User: A tryptophan sits among the leucines and isoleucines of this strand-rich site on an RHS repeat protein from Enterobacterales, and I have a minibinder of 83 residues designed against it.

The target is: MRNGAEQRTTYGYDAFGRRSWKQDAFGVTTFVWDGNRLLSELRGGRSHLWIYEDDSFAPLAQISLGKGDTEHDAEVYWYHNDVSGMPRELTGAGGEIAWRADTA

The starting binder is: MSIEIRKYDGSFEYEGKTYEFIINLIELEDRIDALLFTDDDEEVNGILSSEDPIRLYFDNGKTLLKASAVGPAPNIVLRLIKQ

The predicted pose of the binder on its target:
């Protein structure tokens, strides 16, 4: 049950109640917001940036890069949203599923 | 829609001091977003978050003018004017 590594996650929030950081046993993630849209997160030198349609909260793409990565190493993932605008899956450049909501 | 991603080493000058960085340019049809990495992240974020015009110089001879900075250190996100 609780033998071995202890699992603990803590969170920080900005004055507007938006999550500005989280810390777990492996490091700190920081978050950047553009209004109420999550724009970027950084963890361990790896950044994720979200691309949205103009005037929309529905994401179009997520870009993943690390410090020192070349354009060859950068990863682009495309969002597929249901009819209500909720993200249901991400696909990579070859169409492979990288994430699906029901697997969380 | 198309997205082109390119990495550069670069620098800018501010008040007589040179600040070095690694930057990933994310080129969209109507803008360039960027992720900037530097060892001086708090100081650089303070400078880039001002409304002062800052010109970034890249190792291939390219220069771009900063339009805005969005994120606090260490997660420095920039928007640049597309040529």
């Amino acid at each position: 049950m609780r033998n071995g590594a202890e699992q603990r996650t803590t969170y920080g929030y900005d004055a507007f109640g938006r999550r500005s950081w989280k810390q777990d046993a492996f490091g700190v993630t920081t978050f950047v917001w553009d209004g109420n849209r999550l724009l970027s997160e950084l963890r361990g030198g790896r950044s994720h940036l979200w691309i949205y349609e103009d005037d929309s909260f529905a994401p179009l793409a997520q870009i993943s890069l690390g410090k020192g990565d070349t354009e060859h190493d950068a990863e682009v993932y495309w969002y597929h949203n249901d009819v209500s605008g909720m993200p249901r899956e991400l696909t990579g450049a070859g169409g492979e599923i990288a994430w699906r909501a029901d697997t969380a | 829609m198309s997205i082109e991603i390119r990495k550069y080493d670069g620098s800018f000058e501010y008040e007589g001091k040179t600040y070095e960085f690694i930057i990933n340019l994310i080129e969209l049809e109507d803008r360039i977003d960027a992720l900037l990495f530097t060892d001086d992240d708090e100081e650089v974020n303070g400078i880039l978050s001002s409304e002062d015009p800052i010109r970034l110089y890249f190792d291939n001879g390219k220069t771009l003018l900063k339009a805005s900075a969005v994120g606090p250190a260490p997660n420095i996100v920039l928007r640049l004017i597309k040529q």

How do they meet?

Reply: All the structures and binding changes here are computational predictions, not observations. Binder Ile3 and Ile5 rest against target Ile63, with Ile3 also reaching target Trp78. Binder Ile5, Asn24 and Leu35 surround target Leu65, while binder Val70 and Val77 meet target Val32 and Leu39, respectively. Each step mutates the parent, meaning the best binder so far.

User: What do Ile5Val, Ile26Leu and Pro74Ala do?

Reply: They are predicted to impair binding. In the parent, both isoleucines touch target Ile63 and the proline touches target Leu42. The variant cannot be placed reliably, so a looser fit from trimmed or reshaped side chains is only an inference.

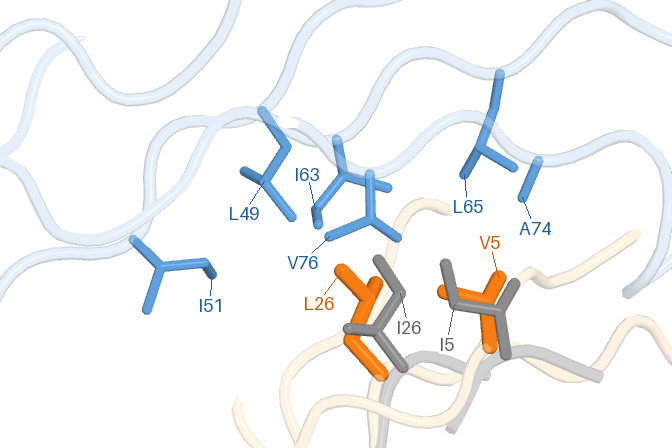
Ile5Val and Ile26Leu near target Ile63 and Leu65, with old side chains gray, new ones orange and target residues blue. Throughout, dashed lines are the polar contacts of just the one model drawn; the text counts only contacts that most of the models share.

User: And Ile3Arg with Leu35Gly?

Reply: Predicted affinity decreases sharply, and the binding geometry becomes uncertain. Arginine brings a charge to the position facing target Ile63 and Trp78, while glycine removes a side chain covering target Leu65. Either could disrupt this nonpolar surface.

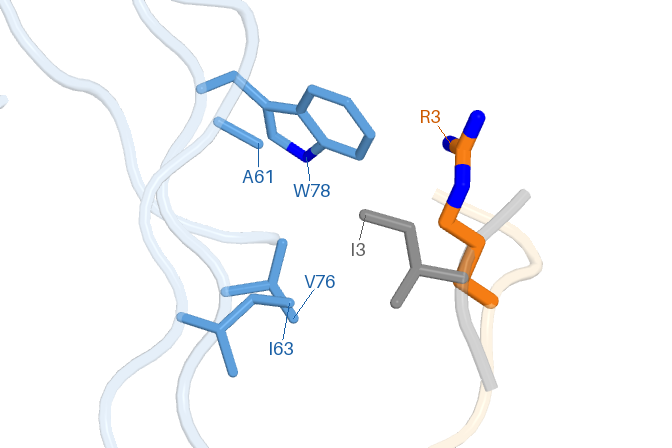
Ile3Arg, overlaid on the parent's pose, near target Ile63 and Trp78.

User: How about Phe37Leu, Val70Ala and Asn75Asp?

Reply: That is a poorer predicted binder. Binder residue 37 shifts from target Lys67 to Leu65, and Ala70 still touches target Val32. Binder Asp75 loses the asparagine's hydrogen bond to target Ser40 and its contact with Val32. New backbone hydrogen bonds elsewhere apparently do not compensate.

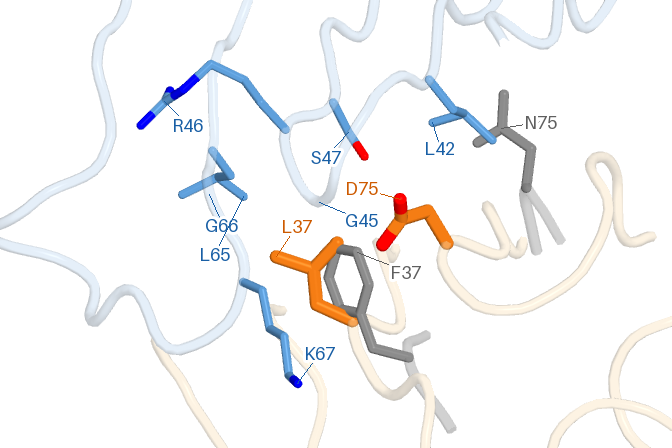
Asn75Asp and Phe37Leu near target Leu42, Leu65 and Lys67.

User: What happens with Ile5Arg and Asp33Gly?

Reply: They are expected to reduce affinity greatly, and no dependable pose emerges. Binder Ile5 lies against target Ile63, Leu65 and Ala74, a poor setting for a charge. Binder Asp33 only grazes the target, though glycine might weaken its strand.

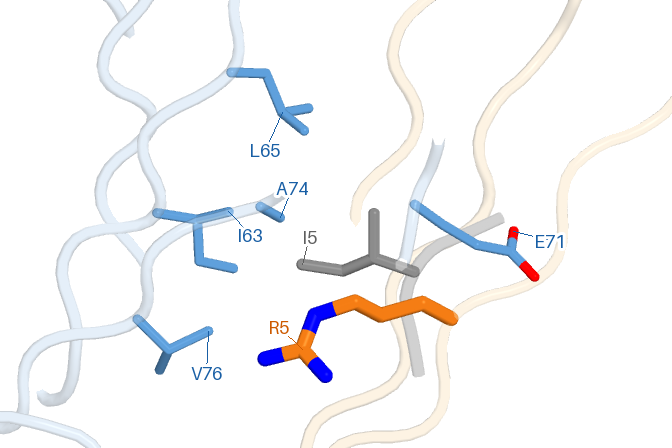
Ile5Arg near target Ile63, Leu65 and Ala74.

User: What about Phe37Trp with Pro74Glu?

Reply: The pair is predicted to improve binding and becomes the parent. Where phenylalanine touches only target Lys67, the larger indole also reaches Leu42, Gly45, Leu65 and Gly66. Binder Glu74 keeps the proline's contact with target Leu42, while binder Asn75 loses its contacts with target Ser40 and Leu42. The tryptophan's wider coverage is a plausible cause, though it is not tested alone.

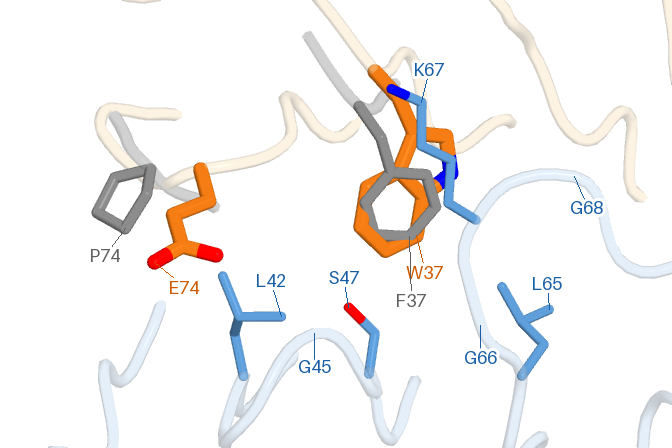
Phe37Trp and Pro74Glu near target Leu42, Gly45, Leu65 and Lys67.

User: How do Asp30Asn and Glu74Phe compare?

Reply: They are inferior by the score. Asparagine removes a like-charge pairing with target Asp54, and phenylalanine still touches target Leu42. Both sound harmless, and the contacts do not explain the decline.

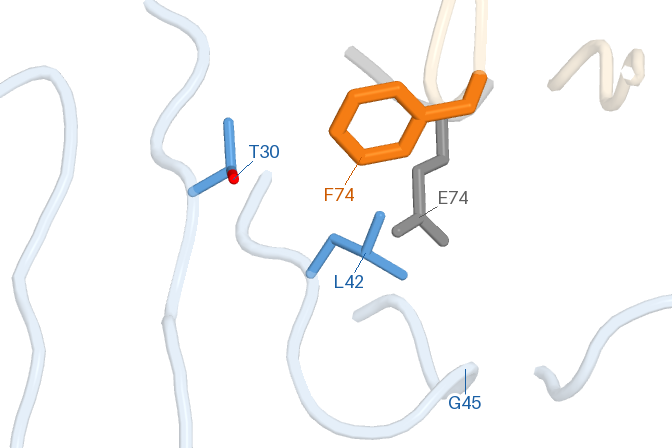
Glu74Phe near target Thr30, Leu42 and Gly45.

User: And Arg31Glu with Val77Leu?

Reply: Predicted affinity is essentially unchanged, so the parent stays. Binder Arg31 has a salt bridge to target Asp54 and a hydrogen bond to the Tyr52 backbone; glutamate loses both and sits near a like charge. Binder Leu77 keeps target Leu39 but loses Leu49. Binder Asp30's repulsion with target Asp54 also disappears, perhaps offsetting the losses.

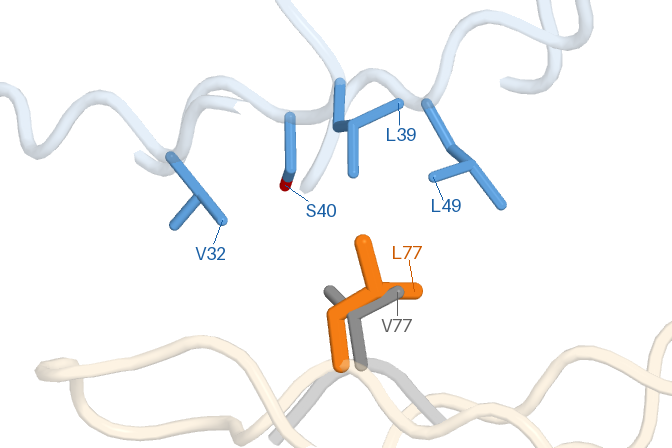
Val77Leu near target Val32, Leu39 and Leu49.

User: What do Asn24Glu and Arg79Tyr do?

Reply: They make a much poorer predicted binder, with no trustworthy placement. Binder Asn24 touches target Leu65 and hydrogen-bonds to the Asp69 backbone, whereas binder Arg79 merely brushes target Asp54. Glutamate cannot donate a hydrogen bond as an amide can, which may matter here.

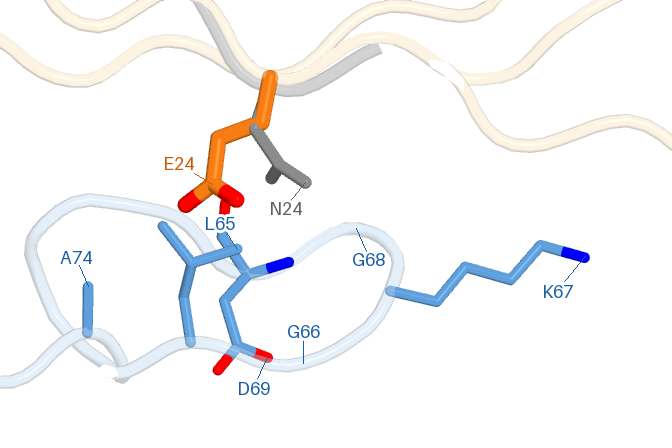
Asn24Glu, overlaid on the parent's pose, near target Leu65 and Asp69.

User: How about Ile5His, Lys7Ala and Asn24Phe?

Reply: Predicted affinity decreases steeply. Binder His5 trades target Ile63 and Ala74 for Glu71, and Ala7 touches target Thr70. Binder Phe24 meets target Leu65 and Ala74 but loses the bond to the Asp69 backbone, and binder Trp37 loses target Leu42 and Gly66. The new contacts seem a poor exchange.

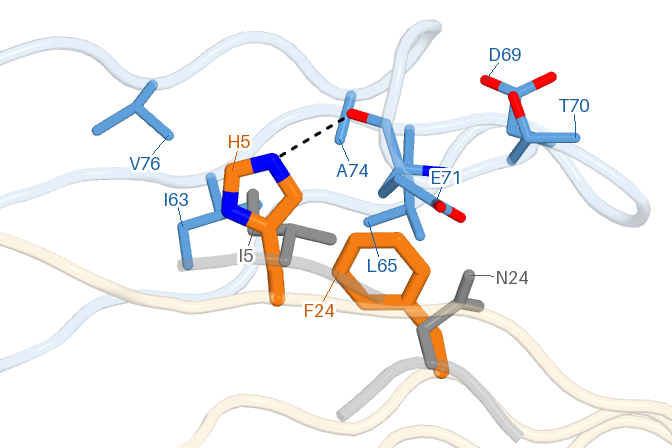
Asn24Phe and Ile5His near target Ile63, Leu65, Asp69 and Glu71.

User: And Arg31Val with Leu35His?

Reply: These are expected to reduce affinity. Valine gives up the arginine's bonds to target Tyr52 and Asp54, while histidine exchanges contact with target Leu65 for a hydrogen bond to Ser47. Since the Arg31Glu variant tolerates losing those same bonds, uncovering target Leu65 looks the likelier cost.

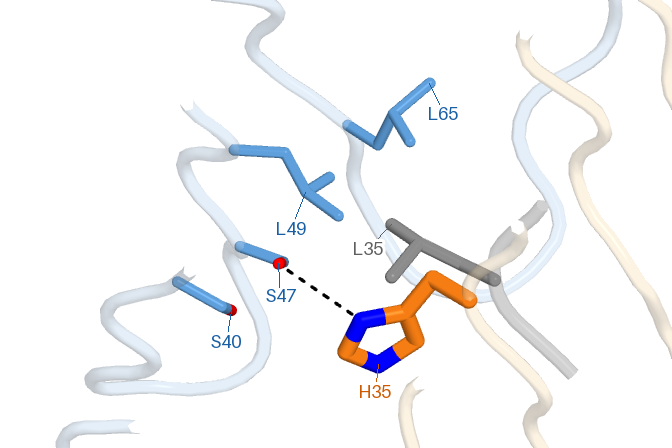
Leu35His near target Ser47, Leu49 and Leu65.

User: What of Met1His, Asn24Arg and Leu28Gln?

Reply: They are predicted to impair binding severely, leaving the pose unresolved. In the parent, Met1 touches target Trp78, Leu28 skims target Ile51, and Asn24 bonds to the target backbone. Two nonpolar side chains turn polar and a small amide becomes long and charged; any of these could contribute.

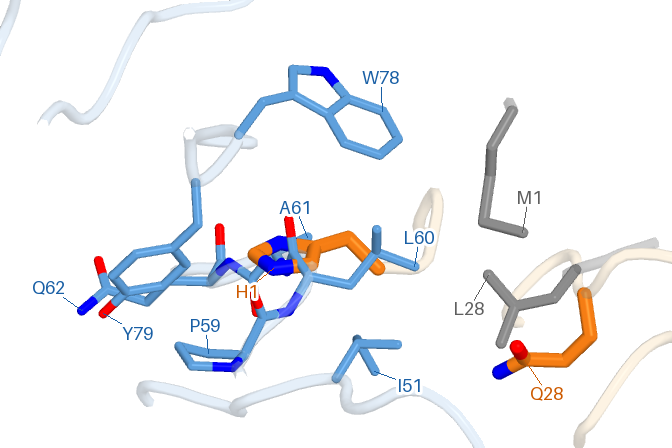
Leu28Gln and Met1His, overlaid on the parent's pose, near target Ile51, Leu60 and Trp78.

User: What about Met1Tyr with Leu28Met?

Reply: This variant is inferior by the score. Binder Met28 makes fuller contact with target Ile51, but binder residue 1 moves from target Trp78 to Leu60. Leaving the tryptophan may outweigh the added packing.

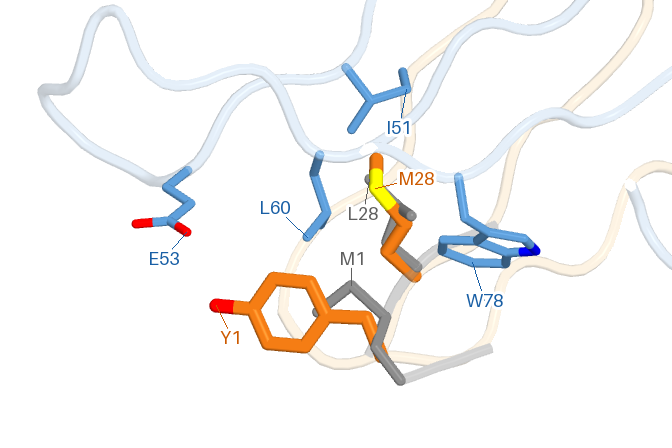
Met1Tyr and Leu28Met near target Ile51, Leu60 and Trp78.

User: And Ile3Leu, Leu28Phe and Val70Phe?

Reply: Predicted affinity increases, making this the new parent. Binder Leu3 keeps target Ile63 and Trp78 and adds Val76. Binder Phe28 spans target Ile51, Leu60 and Trp78, where leucine hardly reaches Ile51. Binder Phe70 adds target Asp34 to Val32 and Leu39. Fuller coverage of nonpolar surface probably helps, but no single mutation can take the credit.

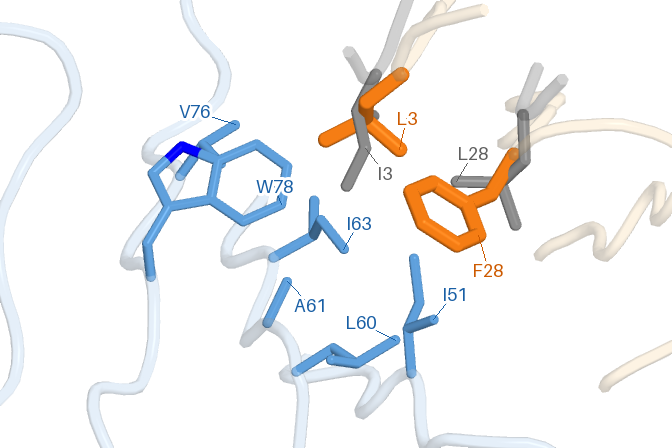
Ile3Leu and Leu28Phe near target Ile51, Leu60, Ile63, Val76 and Trp78.

User: How do Ser68Arg and Pro72Tyr fare?

Reply: They are superior by the score and are carried forward. Binder Ser68 has no lasting target contact, whereas arginine's long, positive side chain forms a salt bridge with target Asp34. Tyrosine, like proline, only grazes target Thr30 and Val32, although neighboring binder residues change partners, with Ala73 reaching target Thr30. Either the charge pair or the loop adjustment could be responsible.

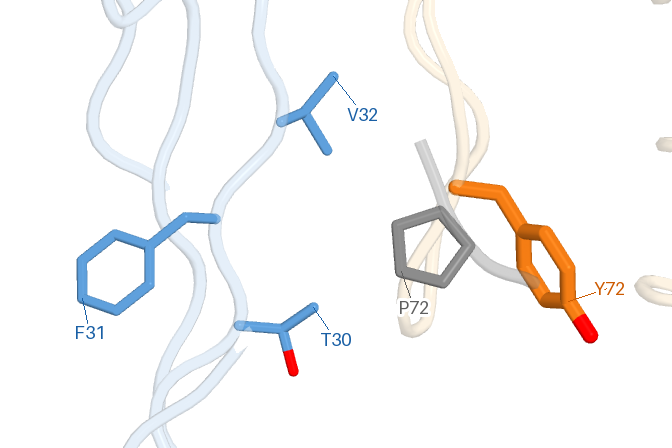
Pro72Tyr near target Thr30, Phe31 and Val32.

User: What happens with Asn24Glu, Ile26Leu and Arg31Ala?

Reply: They are expected to reduce affinity substantially. Binder Glu24 still touches target Leu65 but swaps the Asp69 backbone bond for one to His72. Binder Leu26 adds target Leu49 and Ile63, while Ala31 gives up only marginal contacts. Binder Lys7 and Ile5 lose contacts with target Gly68 and Glu71, suggesting a disturbed fit along that loop.

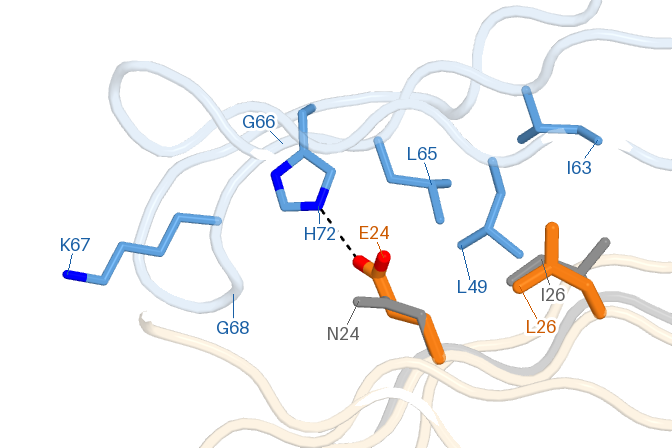
Asn24Glu and Ile26Leu near target Leu49, Ile63, Leu65 and His72.

User: And Asn24Gln with Glu29Asp?

Reply: Predicted affinity holds about level, and the parent stays. Glutamine keeps target Leu65 and the Asp69 backbone bond, adding a bond to the Gly66 backbone and contacts with Lys67 and Gly68. Binder residue 29 has no consistent partner either way. Preserving the amide may be why this pair is tolerated.

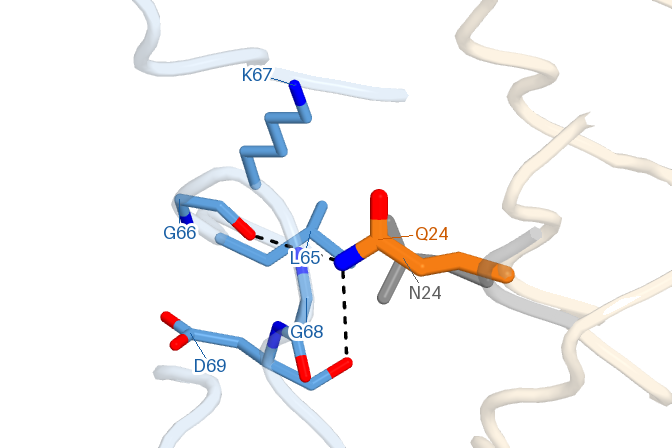
Asn24Gln near target Leu65, Gly66 and Asp69.

User: Which design comes out best, and what does this target want?

Reply: The best carries Ile3Leu, Leu28Phe, Phe37Trp, Ser68Arg, Val70Phe, Pro72Tyr and Pro74Glu. It is a far better predicted binder than the start, with a confidently modelled interface.

Its sequence is: MSLEIRKYDGSFEYEGKTYEFIINLIEFEDRIDALLWTDDDEEVNGILSSEDPIRLYFDNGKTLLKARAFGYAENIVLRLIKQ

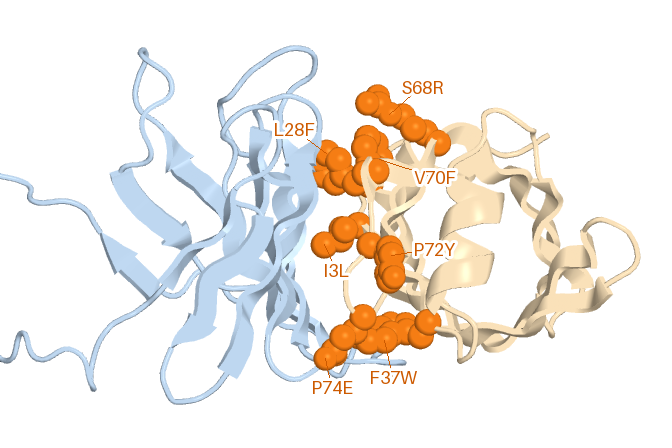
The whole final complex, with the target pale blue, the binder pale orange and side chains that differ from the start as orange spheres.

The predictions favor broad nonpolar coverage, though mutations always come in groups, so individual roles are inferred. Binder Met1, Leu3 and Phe28 surround target Trp78, with the latter two extending over Ile63, Val76, Ile51 and Leu60. Binder Ile26 and Leu35 cover target Leu65, and Ile5 meets target Ala74. Large aromatics suit binder position 37, by target Leu42 and Lys67, and position 70, which joins binder Val77 at target Leu39.

Among polar residues, the predictions favor an amide at binder position 24, bonded to the target Asp69 backbone, and arginine at 68, opposite target Asp34. They disfavor variants with charged or polar side chains at binder positions 3 and 5, glycine or histidine at 35, or charged or aromatic replacements at 24.